The site on this cupin from Alphaproteobacteria poses a mixed chemical problem. Its loops and strands set greasy isoleucines beside arginines and histidines, with several glycines leaving the backbone open to approach. An antibody that settles here must cover nonpolar surface while compensating the polar groups it takes away from water.

The target sequence is: MVIISEEDVKVDEPPPHGRIGMSTAWRISDAVPVRAFEFRKRALHPGSAIGIHPINHDEIYYVLSGEGVVHSDGEEQTLTAGMAAYLYTGAQVGIRQTGPEPLVLIIAYPPGG

The starting antibody Fv is: VH: QVQLQESGPGLVKPSETLSLTCTVSGFSDGLLYFHWVRQAPGKGLEWLGVITNQGMKEYNTPFTSRLTISVDTSKNQFSLKLSSVTAADTAVYYCARDDFEFNMHWGQGTLVTVSS VL: EIVLTQSPDFQSVTPKEKVTITCRASQSVDSNLHWYQQKPDQSPKLLIKHASTLMSGIPSRFSGSGSGTDFTLTINSLEAEDAATYYCQQSYNHPQTFGQGTKLEIK

Modelled complex:
């Protein structure tokens, strides 16, 4: 059993896939060297986004707080707290922060992607 | 189809400020990224910086002290100012715009020559 | 800063042949790698976005592949109008950077 506190893995960094702004990342599952799941938290600060990229695995974005717009293969949907997007392998996906508060996500996917 | 056009003086004296404006045919809804890129004669492409339609900006490191990029959403324009120019700043200057889906469009480019 | 290194710098090719241009990134850019064509006295033209997505209006003889650090632009059955300089670009991190370019000429 490995117990992980998110406070031990907190990093402020630009959001993934090359878009402007800042994010806070908690790569929670990185503390497990050989793992069957990726489990991560990310806060997209106002004006930032996870840029469009192809995914090579199924992936979930779950909204803990804030509001954003998820993109998948040119279609978009607004997500608010308690909502999740299930994203399929091979899709072109991303998510942008909207509203006044950070968009806080839990992100889960199988490793190796 | 999104169209971009650079405008500004083609000749700038050394130590002065290079100033260019890019007029865009329209700002769509959503997050937009506006770039300046230059190309010295016979050389490759050099990214100068970016500004979003919300005013967030980032500059390439060598230019942080000399470069100002701004956006005016009411006029569908964004601009570049580069201070203290030298002959090394002679280049074709391109404006470019992409959206969240990386649908990138480029202006025609404008040659700016730095000479006495 | 992420350095993009293209290979070859220059290639003289016969029409109808297959052409391969590579781009290597100094660190992973995931799939945030894009390919441009630039003809003399023209602005760059986006051919392929996100490593492998062909832009509308670009001939199907162009294709892209790769992820992470190693990327390839392929031109199947080269046409005379494909003589140009080709650039890769990464948009993964700022500053965004371009490769040094690959010039293609027709034999």
């Amino acid at each position: 059993m490995v117990i992980i506190s998110e406070e031990d893995v907190k990093v402020d960094e630009p959001p993934p896939h090359g878009r402007i702004g800042m994010s806070t990342a908690w790569r929670i599952s990185d503390a497990v060297p050989v793992r069957a799941f990726e489990f991560r938290k990310r806060a997209l600060h106002p004006g930032s986004a996870i840029g469009i990229h192809p995914i090579n695995h199924d992936e979930i974005y779950y909204v803990l707080s804030g509001e954003g717009v998820v993109h998948s293969d040119g279609e978009e949907q607004t997500l608010t707290a308690g909502m999740a997007a299930y994203l399929y392998t091979g899709a072109q996906v991303g998510i942008r922060q909207t509203g006044p508060e950070p968009l806080v996500l839990i992100i889960a996917y199988p490793p190796g992607g | 189809q999104v169209q971009l056009q650079e405008s500004g003086p083609g000749l700038v004296k050394p130590s002065e400020t290079l100033s260019l404006t890019c007029t865009v045919s329209g700002f769509s809804d959503g997050l937009l990224y506006f770039h300046w890129v230059r190309q010295a004669p016979g050389k490759g492409l050099e990214w100068l910086g970016v500004i979003t339609n919300q005013g967030m900006k980032e500059y390439n490191t060598p230019f942080t002290s000399r470069l100002t990029i701004s956006v005016d959403t009411s006029k569908n324009q964004f601009s570049l100012k580069l201070s203290s120019v030298t002959a090394a700043d002679t280049a074709v200057y391109y404006c470019a715009r992409d959206d969240f889906e990386f649908n990138m469009h480029w202006g025609q480019g404008t040659l700016v020559t730095v000479s006495s | 800063e992420i350095v993009l290194t293209q290979s070859p710098d220059f290639q003289s090719v016969t029409p109808k042949e297959k052409v391969t241009i590579t781009c290597r990134a100094s660190q992973s850019v995931d799939s945030n790698l894009h390919w441009y064509q630039q003809k003399p006295d023209q602005s760059p033209k986006l051919l392929i976005k996100h490593a492998s997505t062909l832009m509308s209006g670009i001939p199907s003889r162009f294709s892209g592949s790769g992820s992470g650090t190693d990327f390839t632009l392929t031109i199947n059955s080269l046409e005379a109008e494909d003589a140009a300089t080709y650039y890769c670009q990464q948009s993964y991190n700022h500053p965004q950077t371009f490769g040094q370019g690959t010039k293609l000429e027709i034999k």

Residues are numbered sequentially along each chain, and antibody positions are labelled VH or VL. Every structure and every shift in binding described here comes from computation, not experiment. Each mutant is built on and compared with the reference, the best design so far, which at first is the starting Fv.

The first mutant changes H to Y at position 50 of VL, and predicted binding is about the same. Either ring rests against target I52, so the larger one seems to add little. VH E101 gains some packing against target H71, but the reference keeps its histidine.

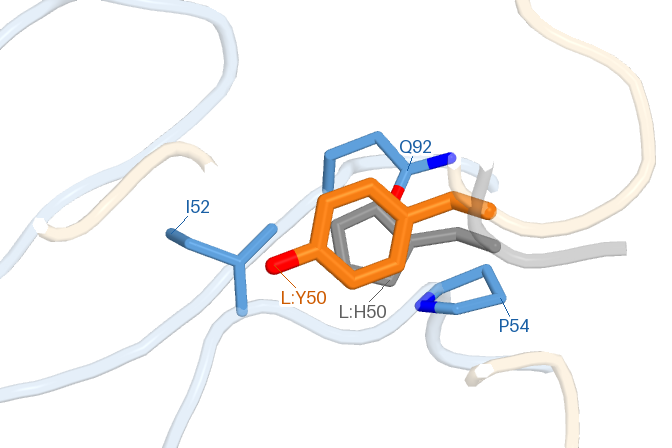
H to Y at VL position 50, with the old side chain in gray, the new one in orange, and target I52, P54 and Q92 in blue. Only one of the repeated predictions is pictured each time, with dashes for its possible hydrogen bonds; a bond that most other predictions lack is treated as absent in the text.

Changing E to L at position 58 of VH leaves predicted affinity essentially level. Leucine lies against target I20, as the glutamate does. Elsewhere, hydrogen bonds appear from the VH F100 backbone to target R19 and from VL H94 to the backbone of target I20, with no net benefit. The charge at VH 58 looks dispensable in this setting, and the edit is not kept.

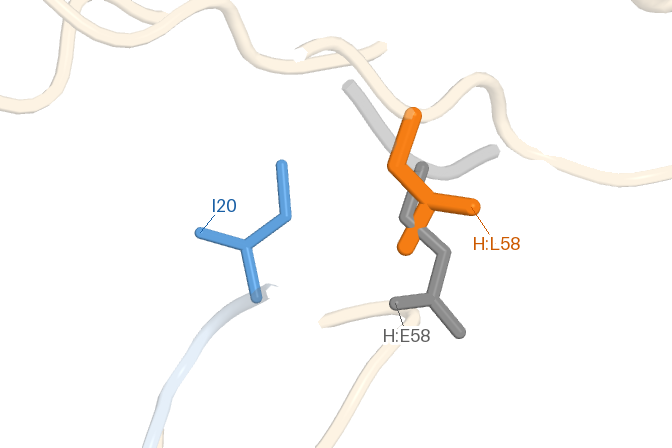
E to L at VH position 58, beside target I20.

With S to H at position 91 of VL, the antibody is neither a better nor a poorer predicted binder. Serine only grazes target H17, G18 and R19, whereas histidine leans on R19. VH E101 gains packing with target H71 while VL H50 loses target I52, so the gains and losses may cancel. The reference stands.

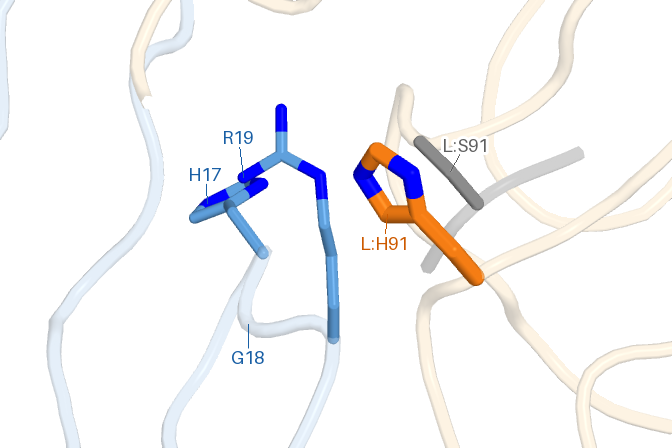
S to H at VL position 91, with target H17, G18 and R19.

D to I at position 98 of VH is predicted to weaken binding sharply. The aspartate forms a salt bridge with target R19, and with isoleucine the antibody cannot be placed reliably on the target. The likely reason is that the arginine's positive charge now faces a hydrocarbon that can neither balance it nor accept its hydrogen bonds. Aspartate stays.

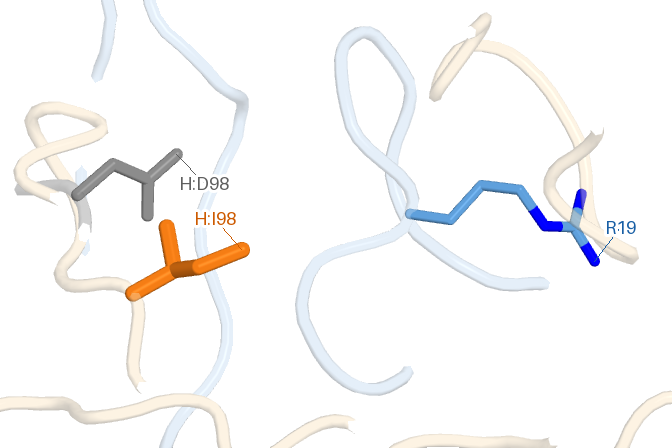
D to I at VH position 98, next to target R19.

Next comes T to V at position 52 of VH, which gives a far poorer predicted binder. Threonine sits against target I20, a neighbour that ought to suit valine, yet the mutant has no convincing bound arrangement. The two side chains are nearly the same shape, which points to a role for the hydroxyl, though the contacts do not reveal one. The edit is dropped.

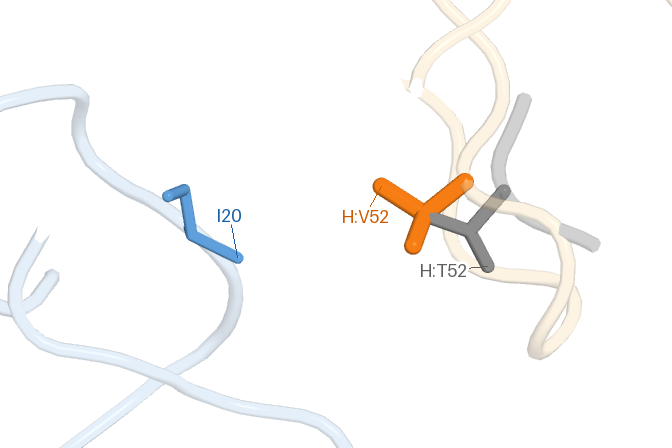
T to V at VH position 52, with target I20.

After T to N at position 53 of VL, predicted binding is much as before. Both side chains merely brush target Q92, so this exchange of small polar groups at the rim probably has little to act on. The reference is unchanged.

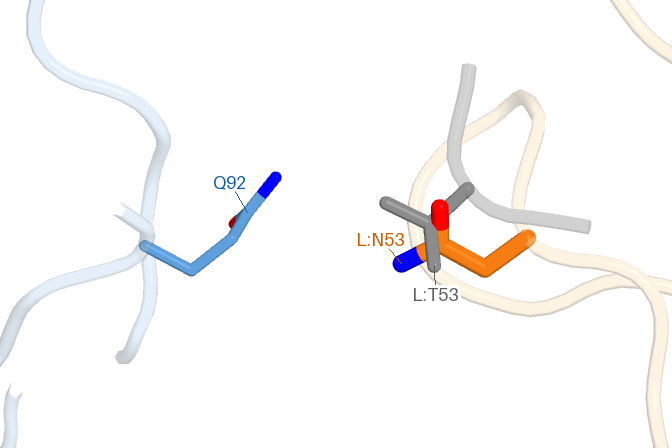
T to N at VL position 53, near target Q92.

S to T at position 31 of VL makes no clear difference to predicted affinity. Threonine meets target P54 just as serine does, and its extra methyl group finds no new partner. Serine is retained.

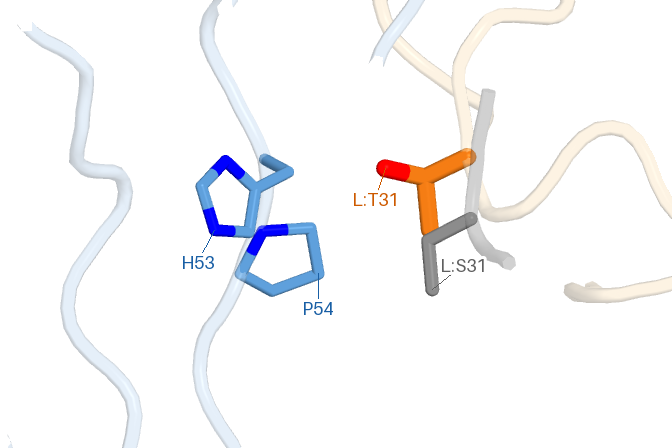
S to T at VL position 31, alongside target H53 and P54.

The next mutant combines Y to R at position 33 of VH, K to N at position 57 of VH and Y to F at position 92 of VL. It is expected to be a much weaker binder, and no dependable complex emerges. In the reference, VH Y33 lies against target R19 and I20, VH K57 hardly reaches I20, and VL Y92 contacts target H17 while its backbone bonds to that of G18. Placing an arginine beside target R19 could cause repulsion, but the edits are not tested separately, so that remains a suspicion. None is kept.

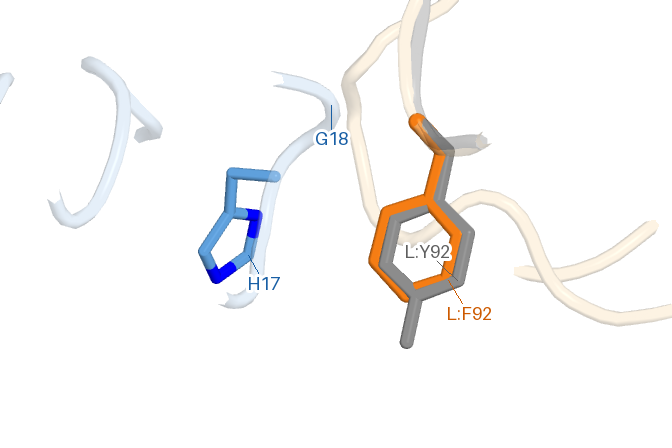
Y to F at VL position 92, with the mutant laid onto the reference pose beside target H17 and G18.

Another combination makes F to H at position 100 of VH, H to Q at position 50 of VL and S to H at position 91 of VL. Predicted affinity is far lower, and the bound geometry becomes uncertain. In the reference, VH F100 nestles among target A49, I50, G51, I52, H71, G94, I95 and R96, a broad patch that a smaller, more polar ring may fill poorly. VL H50 also touches target I52. The edit at the peripheral VL 91 is neutral alone, which suggests that the other edits, or the combination, are responsible. The starting Fv remains the reference.

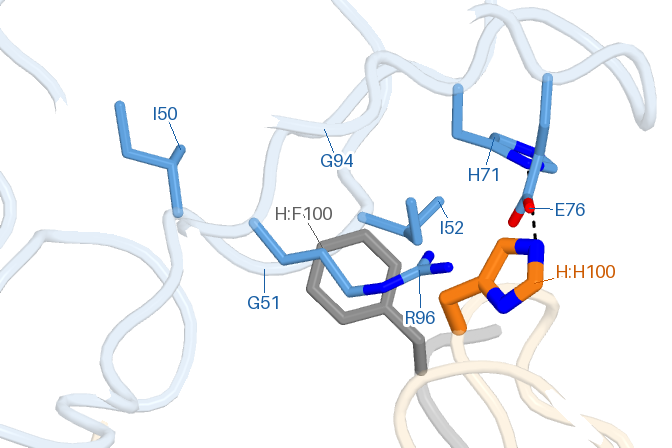
F to H at VH position 100, among target I50, G51, I52, H71, E76, G94 and R96.

N to D at position 32 of VL is predicted to strengthen binding. Asparagine only skims target H17 and I52, but aspartate presses against H17 and hydrogen bonds to it. A carboxylate is a good acceptor for a histidine NH, which plausibly explains the gain from a side chain of almost identical size.

The surroundings adjust too. The VH F100 backbone bonds to target R19 and VL S91 moves against that arginine, while VH E101 trades its hydrogen bond to target H71 for packing. VL H50 and H94 lose their contacts with target I52 and I20, respectively. This mutant becomes the reference.

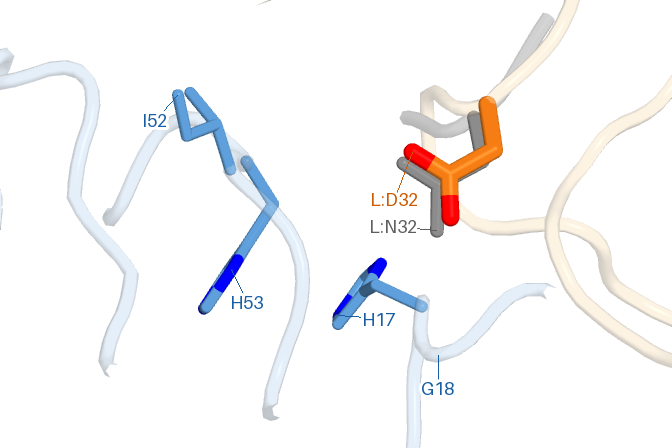
N to D at VL position 32, with target H17, G18, I52 and H53.

Changing Y to N at position 92 of VL yields a better predicted binder. The tyrosine's contacts with target P16 and H17 disappear, while the backbone-to-backbone hydrogen bond with G18 survives. VH E58 now bonds to the backbone of target G21, VL H94 bonds to that of G18, and VL H50 regains target I52. Against this, VH M56 leaves target G21 and VL S91 leaves R19. Removing the bulky ring may let the target loop settle where its backbone is better paired. The edit is carried forward with VL D32.

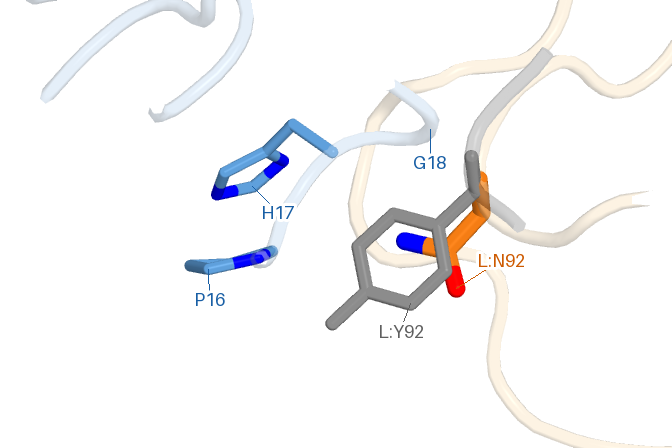
Y to N at VL position 92, beside target P16, H17 and G18.

Three VH edits arrive together: G to L at position 30, L to P at position 31 and F to G at position 102. Predicted binding is stronger, although the contacts do not say why. Before and after, VH 31 rests on target R96, VH 30 scarcely meets it, and VH 102 is at the fringe of target R19. Proline restricts a backbone and glycine frees it, so a change in loop shape is possible, but this mutant cannot assign credit to any one edit. All three enter the reference.

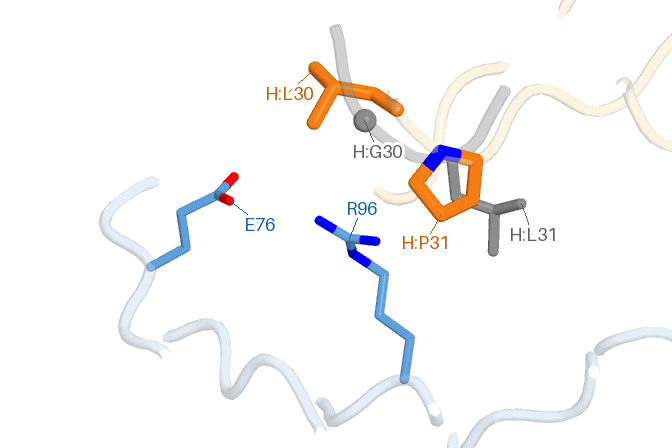
L to P at VH position 31 and G to L at VH position 30, near target E76 and R96.

With D to E at position 98 of VH, predicted affinity is much lower. The charge is preserved, yet the salt bridge to target R19 is gone and the glutamate finds no lasting partner on the target. VH D99 loses its backbone hydrogen bond to R19 and VH F100 loses target G51, although VL H94 gains contact with R19. Together with the isoleucine mutant, this suggests that the position needs both a negative charge and the short reach of aspartate, which stays.

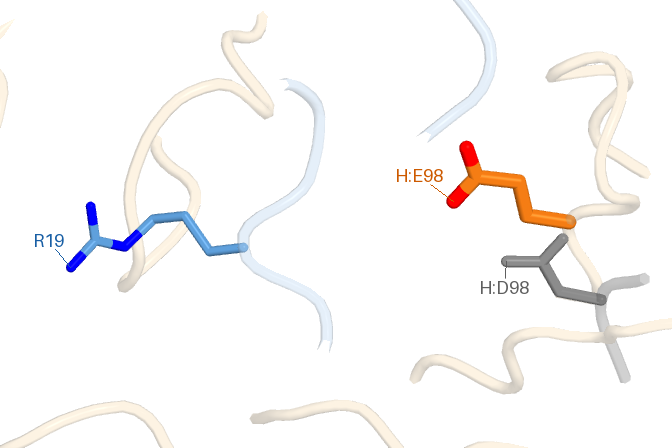
D to E at VH position 98, next to target R19.

The mutant carrying E to F at position 58 of VH is a far poorer predicted binder, with no trustworthy placement on the target. In the current reference, the glutamate both lies along target I20 and bonds to the backbone of G21. Phenylalanine cannot make that bond, and its ring may crowd the loop. The tolerated leucine is smaller and belongs to an earlier background that lacks the G21 bond. Glutamate is retained.

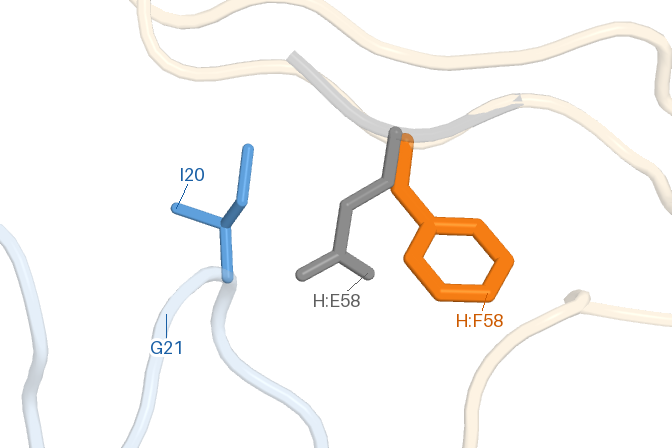
E to F at VH position 58, with the mutant laid onto the reference pose near target I20 and G21.

H to E at position 94 of VL is predicted to weaken binding greatly. Histidine hydrogen bonds to the backbone of target G18, whereas glutamate makes only glancing contact with R19. The bond from VH E58 to target G21 also goes, as do those from the VH D99 and F100 backbones to R19. An acid near an arginine may look attractive, but a carboxylate cannot replace histidine as a hydrogen bond donor, and it seems to unsettle the surrounding network. The reference holds.

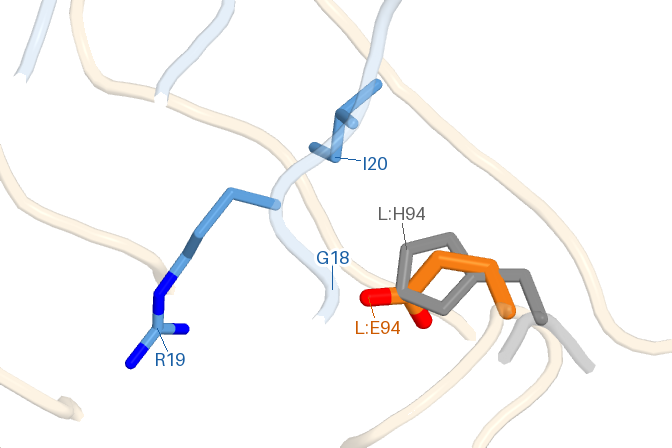
H to E at VL position 94, with target G18, R19 and I20.

L to G at position 30 of VH restores the starting residue, and predicted binding hardly moves. Neither residue has more than a marginal contact with target R96. The earlier gain from three edits therefore probably rests on VH P31, VH G102 or both. Leucine remains in the reference.

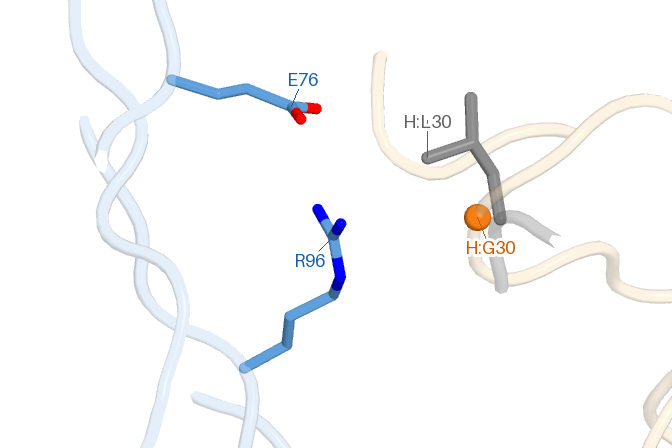
L to G at VH position 30, near target E76 and R96.

With S to N at position 91 of VL, the antibody is expected to be a much weaker binder. Serine is only just in touch with target H17 and G18, asparagine only with G18, and VL H50 loses target I52. These small shifts do not explain so large a drop. Size alone is an unsatisfying answer too, since the larger histidine is tolerated in the starting Fv despite costing the same I52 contact. Serine stays.

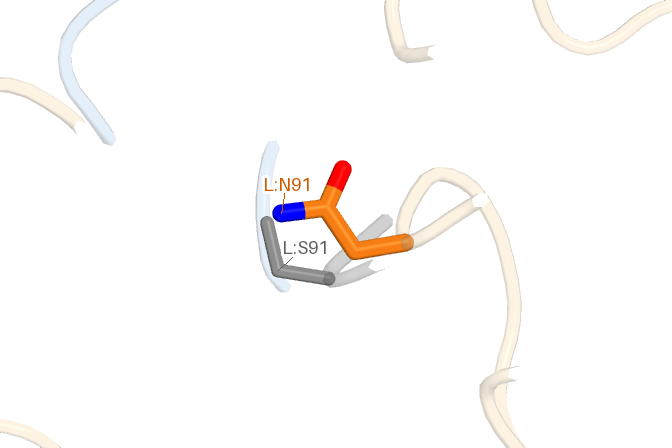
S to N at VL position 91, with no target residue close enough to be drawn.

After E to D at position 58 of VH, predicted binding is far weaker, and no well-defined complex is found. Aspartate keeps the charge but is a methylene shorter, so it may be unable to lie along target I20 and still reach the backbone of G21 as glutamate does. The edit is not adopted.

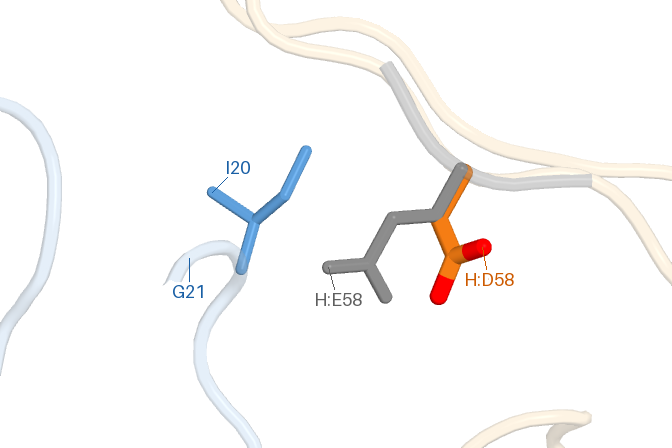
E to D at VH position 58, with the mutant laid onto the reference pose beside target I20 and G21.

The best design overall carries N to D at position 32 and Y to N at position 92 of VL, plus G to L at position 30, L to P at position 31 and F to G at position 102 of VH. It is a far better predicted binder than the starting Fv, and its interface is modelled with confidence.

Its sequence is: VH: QVQLQESGPGLVKPSETLSLTCTVSGFSDLPLYFHWVRQAPGKGLEWLGVITNQGMKEYNTPFTSRLTISVDTSKNQFSLKLSSVTAADTAVYYCARDDFEGNMHWGQGTLVTVSS VL: EIVLTQSPDFQSVTPKEKVTITCRASQSVDSDLHWYQQKPDQSPKLLIKHASTLMSGIPSRFSGSGSGTDFTLTINSLEAEDAATYYCQQSNNHPQTFGQGTKLEIK

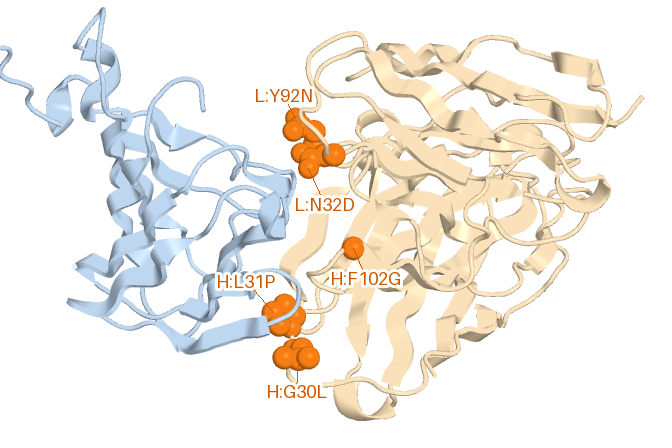
The whole final complex, with the target in pale blue, the antibody in pale orange and the side chains that differ from the start as orange spheres.

The predictions favor a binder that fits the target loop from H17 to G21 with precisely placed polar groups. That means aspartate at VH 98 for target R19, aspartate at VL 32 for target H17, histidine at VL 94 for the backbone of target G18, and glutamate at VH 58 for target I20 and the backbone of G21. Threonine is preferred to valine at VH 52, and asparagine to tyrosine at VL 92, where the backbone supplies the bond. VH Y33 against target R19 and VH F100 on the patch around target I52 and G94 look worth keeping, as does the pairing of VH P31 with G102, though all are tested only in combinations.

There appears to be some freedom at VH 30 and at VL 31, 50 and 53. The predictions disfavor a hydrophobic residue at VH 98, phenylalanine at VH 58, glutamate at VL 94 and asparagine at VL 91. They also warn against treating the two acids as interchangeable: the modelled interface wants the short one at VH 98 and the long one at VH 58.